# Designing a minibinder against the terminase small subunit

The starting design is an 89-residue minibinder with one strand and two helices. The strand lies against a strand of the target, a terminase small subunit, while the helices rest on its helices and loops.

Target: MTELKLTPKQEQFCQLYIELGNASEAYRQAYDADSMSEGTVNTKASELLKNGKITVRLKQIRTHHQVRHNITVDMLLDELEQARLAAKGDETRRPQANVMIAATMGKAKILGLDRISRLVAKKHELEIAKIEAENNEDGDNTVQINIVRVGKDAN

Starting binder: NEAITINIPLSSLNDEDDDELVEILDKINEVLDELAEELKKKKREYYSDEDGDYEEFNEDIAELIDEAAEKVAKLLIPLIKIIIKASKQ

Structure prediction before any mutation:
Amino acid sequence: MTELKLTPKQEQFCQLYIELGNASEAYRQAYDADSMSEGTVNTKASELLKNGKITVRLKQIRTHHQVRHNITVDMLLDELEQARLAAKGDETRRPQANVMIAATMGKAKILGLDRISRLVAKKHELEIAKIEAENNEDGDNTVQINIVRVGKDAN
Amino acid sequence: NEAITINIPLSSLNDEDDDELVEILDKINEVLDELAEELKKKKREYYSDEDGDYEEFNEDIAELIDEAAEKVAKLLIPLIKIIIKASKQ
């Protein structure tokens, strides 16, 4: 087990980086660097992220948060699966398609498929838009299926 | 980074379309359940390895998600066709 010796500011930087997802903002808050230039803050934050002690500490913090997150994710996935199975129906009851789709897309979102590849969906994009234009029926009892591309560049 | 939104009423589904829709959703959920298990396995391996490389782990996670997303996207095509068919009837 690796023993870490971080300064209080380094520890605060790690905690804030995990919370905020932005190294420069984490540095600005941990080091009270509001008057520092954006370029200097970016450089200082980058230097901290290359520090071996910071890297190990970030992994430790992520491990603790991952345990809690996994419990929450497992519970949400189970609740959505239970809703899907309940909506599926049987020989005596028709499936509630809107509930099944919503639960399925909810599970997909929780698992990170909001970055679903648009390769195949783009080929049908024009067909979908044509149907929406022809129907003029918006509102009640509609299902919304979102296919979005979220690049790694956004984070 | 644009979203594709499909607003189609579902009131027109018949029994055959219901059966096909359920089958497609079952297949999509199989992909999602497999992804959930693979993600848990990869996370257990990374967080138990004191020498693990965070960048490599993050890339492995992204690849798993991208592979599942491609499978789901392909399955969404027949699902959308069922919805489109129902909206024309």

All structures here are computed, and each binding change reflects how a prediction model rates the variant's interface, with nothing measured. Every round modifies the incumbent, the best design so far.

## The second helix

Round 1 combines K74D and K81D, and predicted affinity increases. Neither lysine has a steady partner, whereas the new Asp74 forms a salt bridge with target Lys123 and Asp81 grazes target His124. Acidic side chains probably suit this patch better, though the two effects cannot be separated. This variant becomes the incumbent.

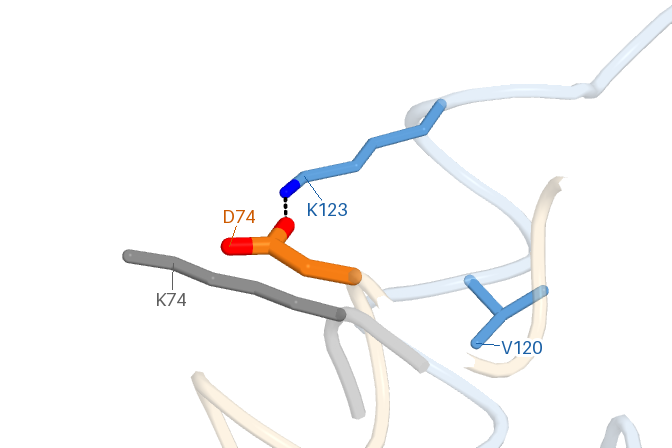
K74D near target Val120 and Lys123, with the old side chain gray, the new one orange and target residues blue. Each close-up shows one of several predicted models, with close polar atoms joined by dashes; the text counts only contacts that most of the models share.

With E70D and L79F, round 2 is predicted to bind worse. The shorter Asp70 gives up light contact with target Leu119 and Lys123. Phe79 packs more closely on target Ile101, but contacts with target Pro95, Ala97 and His124 disappear elsewhere. Lost reach or added bulk could be responsible, and neither substitution is kept.

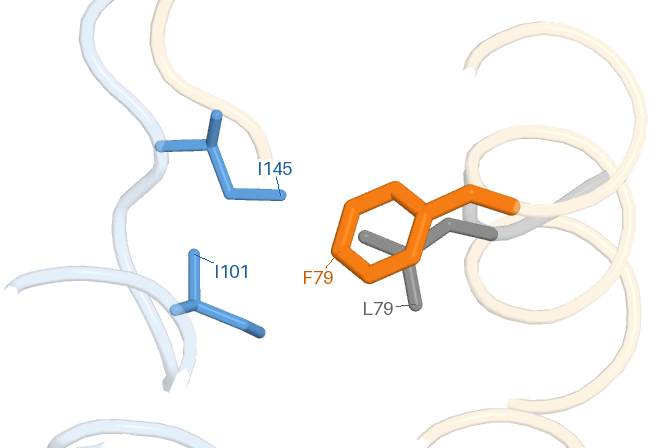
L79F beside target Ile101 and Ile145.

Round 3 makes I65Q alone, and predicted affinity rises. Like the isoleucine, Gln65 packs against target Leu113, but its amide also hydrogen bonds to the backbone of target Leu111. Satisfying an exposed backbone group while preserving the packing likely explains the gain. Gln65 joins the incumbent.

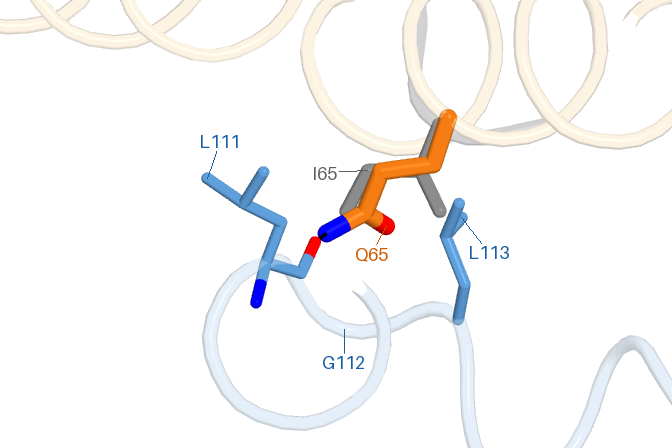
I65Q with target Leu111, Gly112 and Leu113.

## Along both helices and the strand's tip

Round 4 pairs K43Q with L76M, leaving predicted affinity about the same. Gln43 turns glancing contacts into packing on target Gln66 and a hydrogen bond to target Asn70. Met76 reaches target Met105 and Val120, where leucine had no steady contact. Binder Tyr47 meanwhile loses target Arg62, and the incumbent stays.

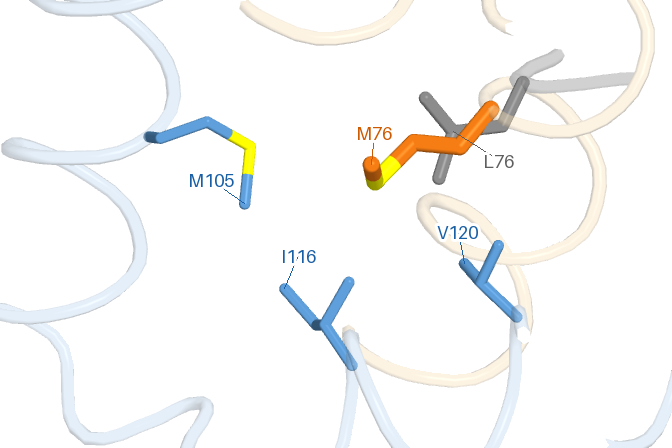
L76M among target Met105, Ile116 and Val120.

E2I, in round 5, is predicted to bind about as well as the incumbent and is not adopted. A backbone hydrogen bond to target Arg149 gives way to light contact with that residue and Val148, suggesting that this end of the strand is tolerant.

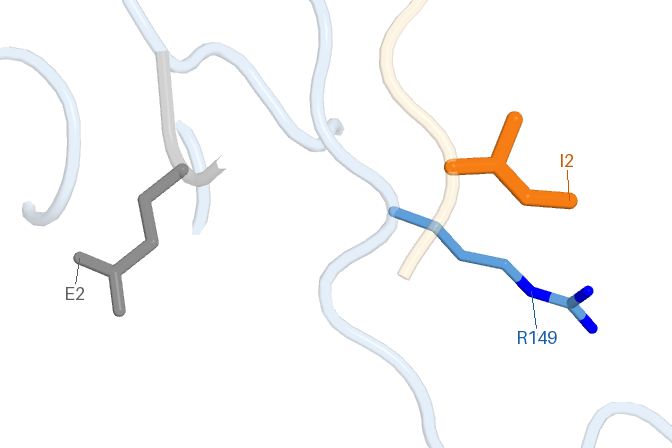
E2I next to target Arg149, with the old binder overlaid on the new pose.

Predicted affinity decreases in round 6, which brings V22A and I77V. Binder Val22 packs against target Lys88, Pro95 and Met100, and alanine holds none of them. Val77 still meets target His124 and adds Lys123, so the vacated space at position 22 is the likelier cause. Both are discarded.

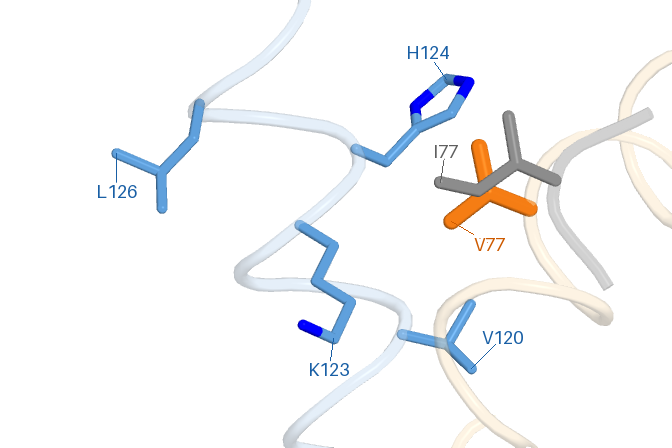
I77V with target Val120, Lys123, His124 and Leu126.

## The first helix and its neighbors

Round 7 tries E50G, with no real change in predicted affinity. Glutamate and glycine alike only brush target Lys59, so this loop side chain seems to contribute little. Glu50 remains.

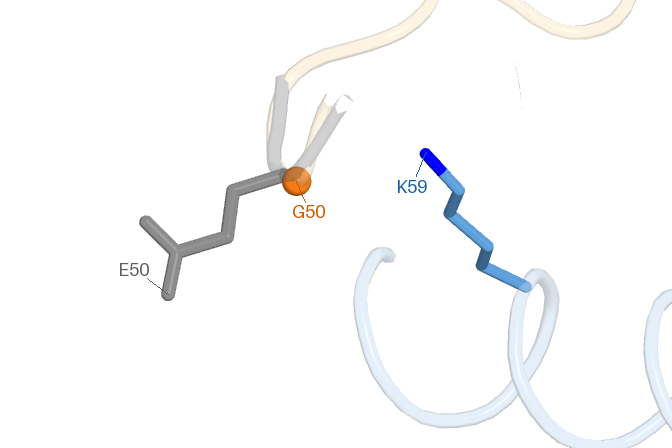
E50G near target Lys59, with the old binder overlaid on the new pose.

For L25A in round 8, predicted binding holds level. Leucine packs on target Met100, Ile101 and Thr104, while alanine retains only Met100, and nearby contacts rearrange around target Arg94 and Ala97. Despite appearances, a large hydrophobic group seems unnecessary here. The incumbent is unchanged.

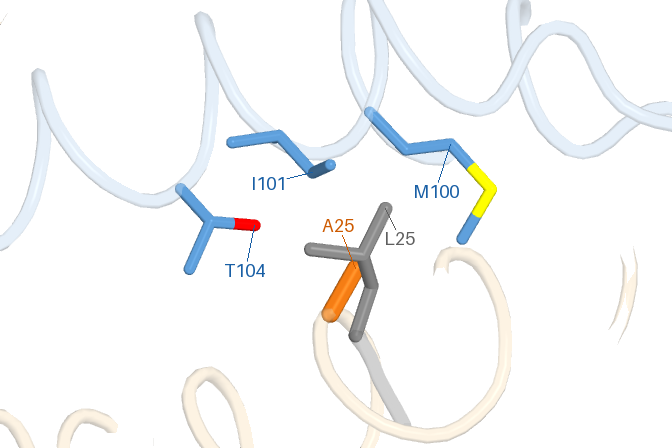
L25A facing target Met100, Ile101 and Thr104.

The round 9 variant, carrying I6H and L21R, is predicted to bind worse. His6 loses the isoleucine's packing on target Ile128, while Arg21 keeps target Ala97 and adds a hydrogen bond to target Asn98. The whole pose shifts, which makes it hard to blame either one, and the pair is dropped.

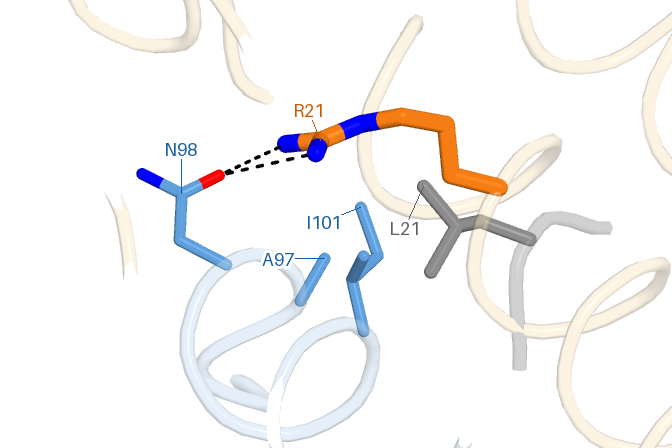
L21R with target Ala97, Asn98 and Ile101.

Round 10 tests K43Q by itself, and predicted affinity is essentially unchanged. Gln43 again engages target Gln66 and Asn70, but binder Tyr47 loses its hydrogen bond to that same Gln66. The exchange may simply cancel out, and Lys43 stays.

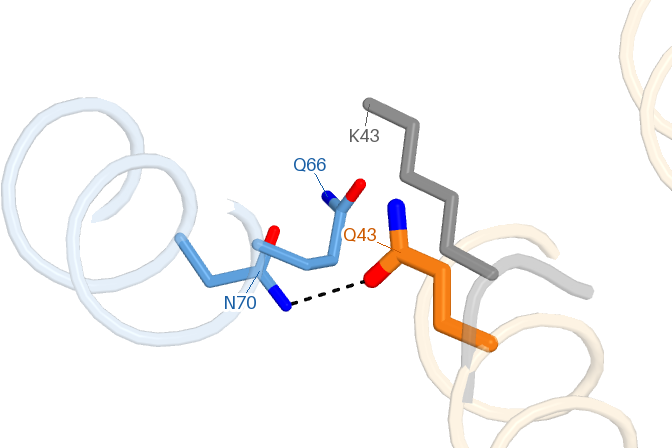
K43Q beside target Gln66 and Asn70.

In round 11, L25D and E50H produce a design predicted to bind better. Asp25 gives up leucine's contact with target Ile101 but still packs on Met100, and it gains a salt bridge to target Arg84 and a hydrogen bond to target Thr104. His50 loses the faint contact with target Lys59. Asp25 is the more plausible contributor, since it pairs with polar groups that leucine cannot, although it is never tested alone. Both enter the incumbent.

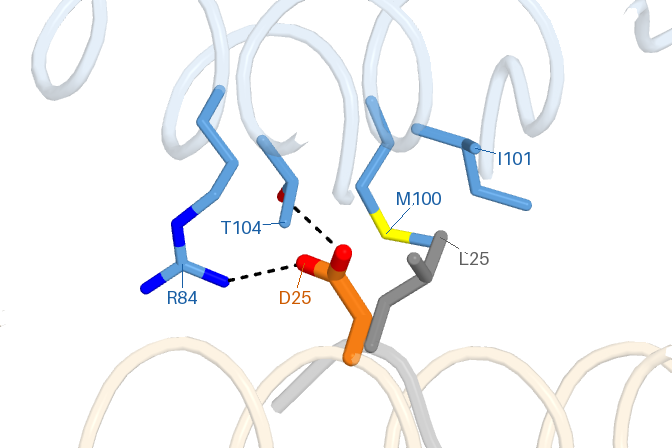
L25D with target Arg84, Met100, Ile101 and Thr104.

D18N leaves predicted affinity about where it was in round 12. The salt bridge to target Arg94 becomes packing, and Asn18 hydrogen bonds to the backbone of target Pro95. Binder Asp15 takes over the pairing with Arg94, perhaps compensating. Asp18 is retained.

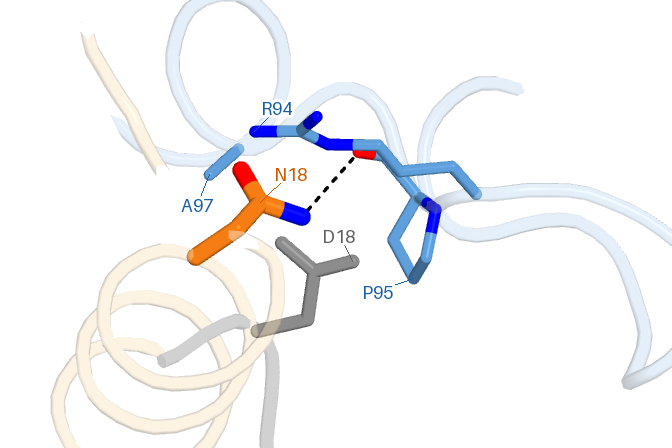
D18N by target Arg94, Pro95 and Ala97.

## The strand and the second helix's far end

Round 13 isolates I77V, which is predicted to bind much like the incumbent and is set aside. The smaller side chain keeps target His124 while losing Lys123. This tolerance supports V22A as the cause of the decrease in round 6, although the background now differs.

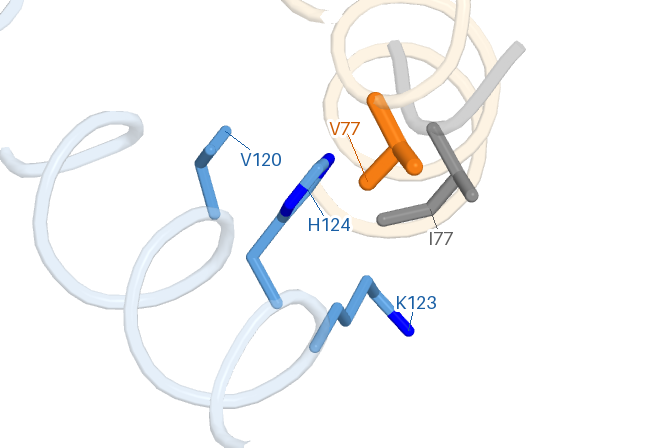
I77V near target Val120, Lys123 and His124.

Round 14 introduces I6R, and predicted affinity falls. Neither the old nor the new side chain has a steady target contact, so direct contacts do not explain it. The pose shifts, as in round 9, hinting that isoleucine helps position the strand in a way that these polar replacements cannot. Ile6 stays.

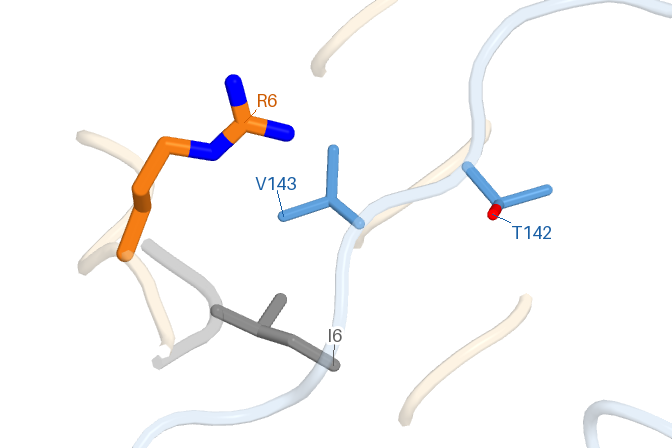
I6R near target Thr142 and Val143, with the old binder overlaid on the new pose.

Together, I8F and D81L lower predicted affinity in round 15. Phe8 reaches target Ile101, which the isoleucine did not steadily contact, and Leu81 trades a hydrogen bond to target His124 for packing on target Ile131. Binder Glu2 also loses its salt bridge to target Arg149. The added packing may not repay the lost polar contacts, and neither substitution is carried forward.

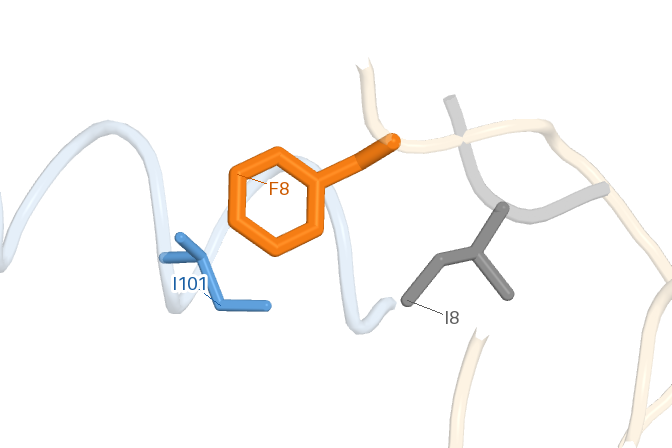
I8F beside target Ile101, with the old binder overlaid on the new pose.

Round 16 applies T5L and S48V, and predicted binding is comparable. Like threonine, Leu5 only skims the target strand around Gln144, and position 48 has no steady contact before or after. Both sites appear peripheral, and the incumbent stands.

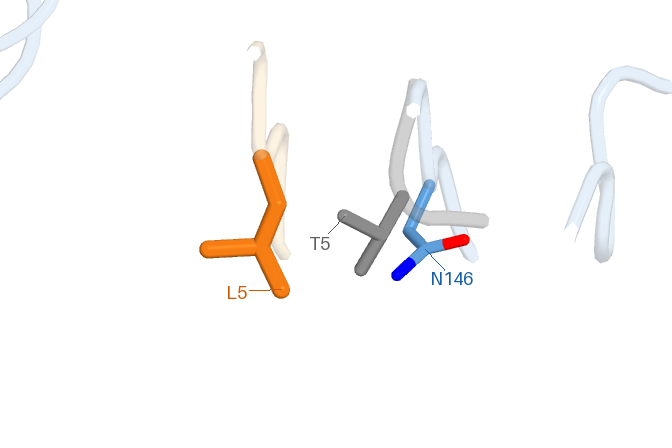
T5L near target Asn146, with the old binder overlaid on the new pose.

## The whole interface

The best design comes from round 11 and carries L25D, E50H, I65Q, K74D and K81D. It is predicted to bind far better than the start, with a confidently modelled interface.

Final binder: NEAITINIPLSSLNDEDDDELVEIDDKINEVLDELAEELKKKKREYYSDHDGDYEEFNEDIAELQDEAAEKVADLLIPLIDIIIKASKQ

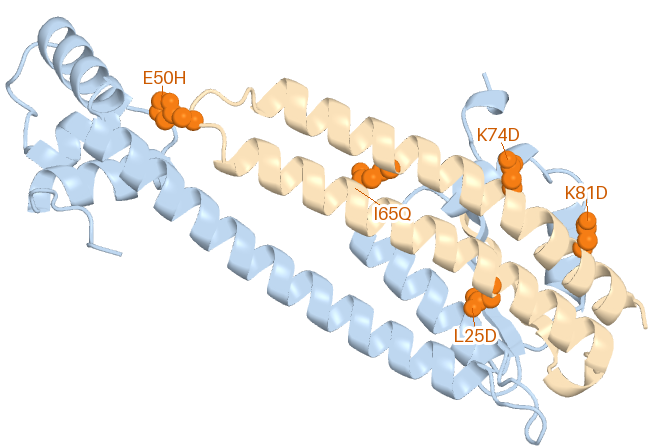
The final complex, with the target pale blue, the binder pale orange and side chains that differ from the start as orange spheres.

The predictions favor acidic side chains facing the target's basic ones: binder Asp25 and Asp26 at Arg84, Glu70 and Asp74 at Lys123, and Asp18 at Arg94, where asparagine is also tolerated. They favor hydrogen bonding from binder Gln65 to the target Leu111 backbone, and probably from Asp81 to target His124.

Hydrophobic packing supports these polar contacts. Binder Val22 appears to need its bulk against target Pro95 and Met100, while binder Leu32 and Leu35, though untested, cover target Leu111. Binder positions 2, 5, 43, 48, 50 and 77 tolerate the substitutions tried.

The models argue against histidine or arginine in place of binder Ile6, and against shrinking Val22. Phenylalanine at binder position 8 or 79 also deserves caution: each packs on target Ile101, yet each appears only in a double substitution predicted to bind worse.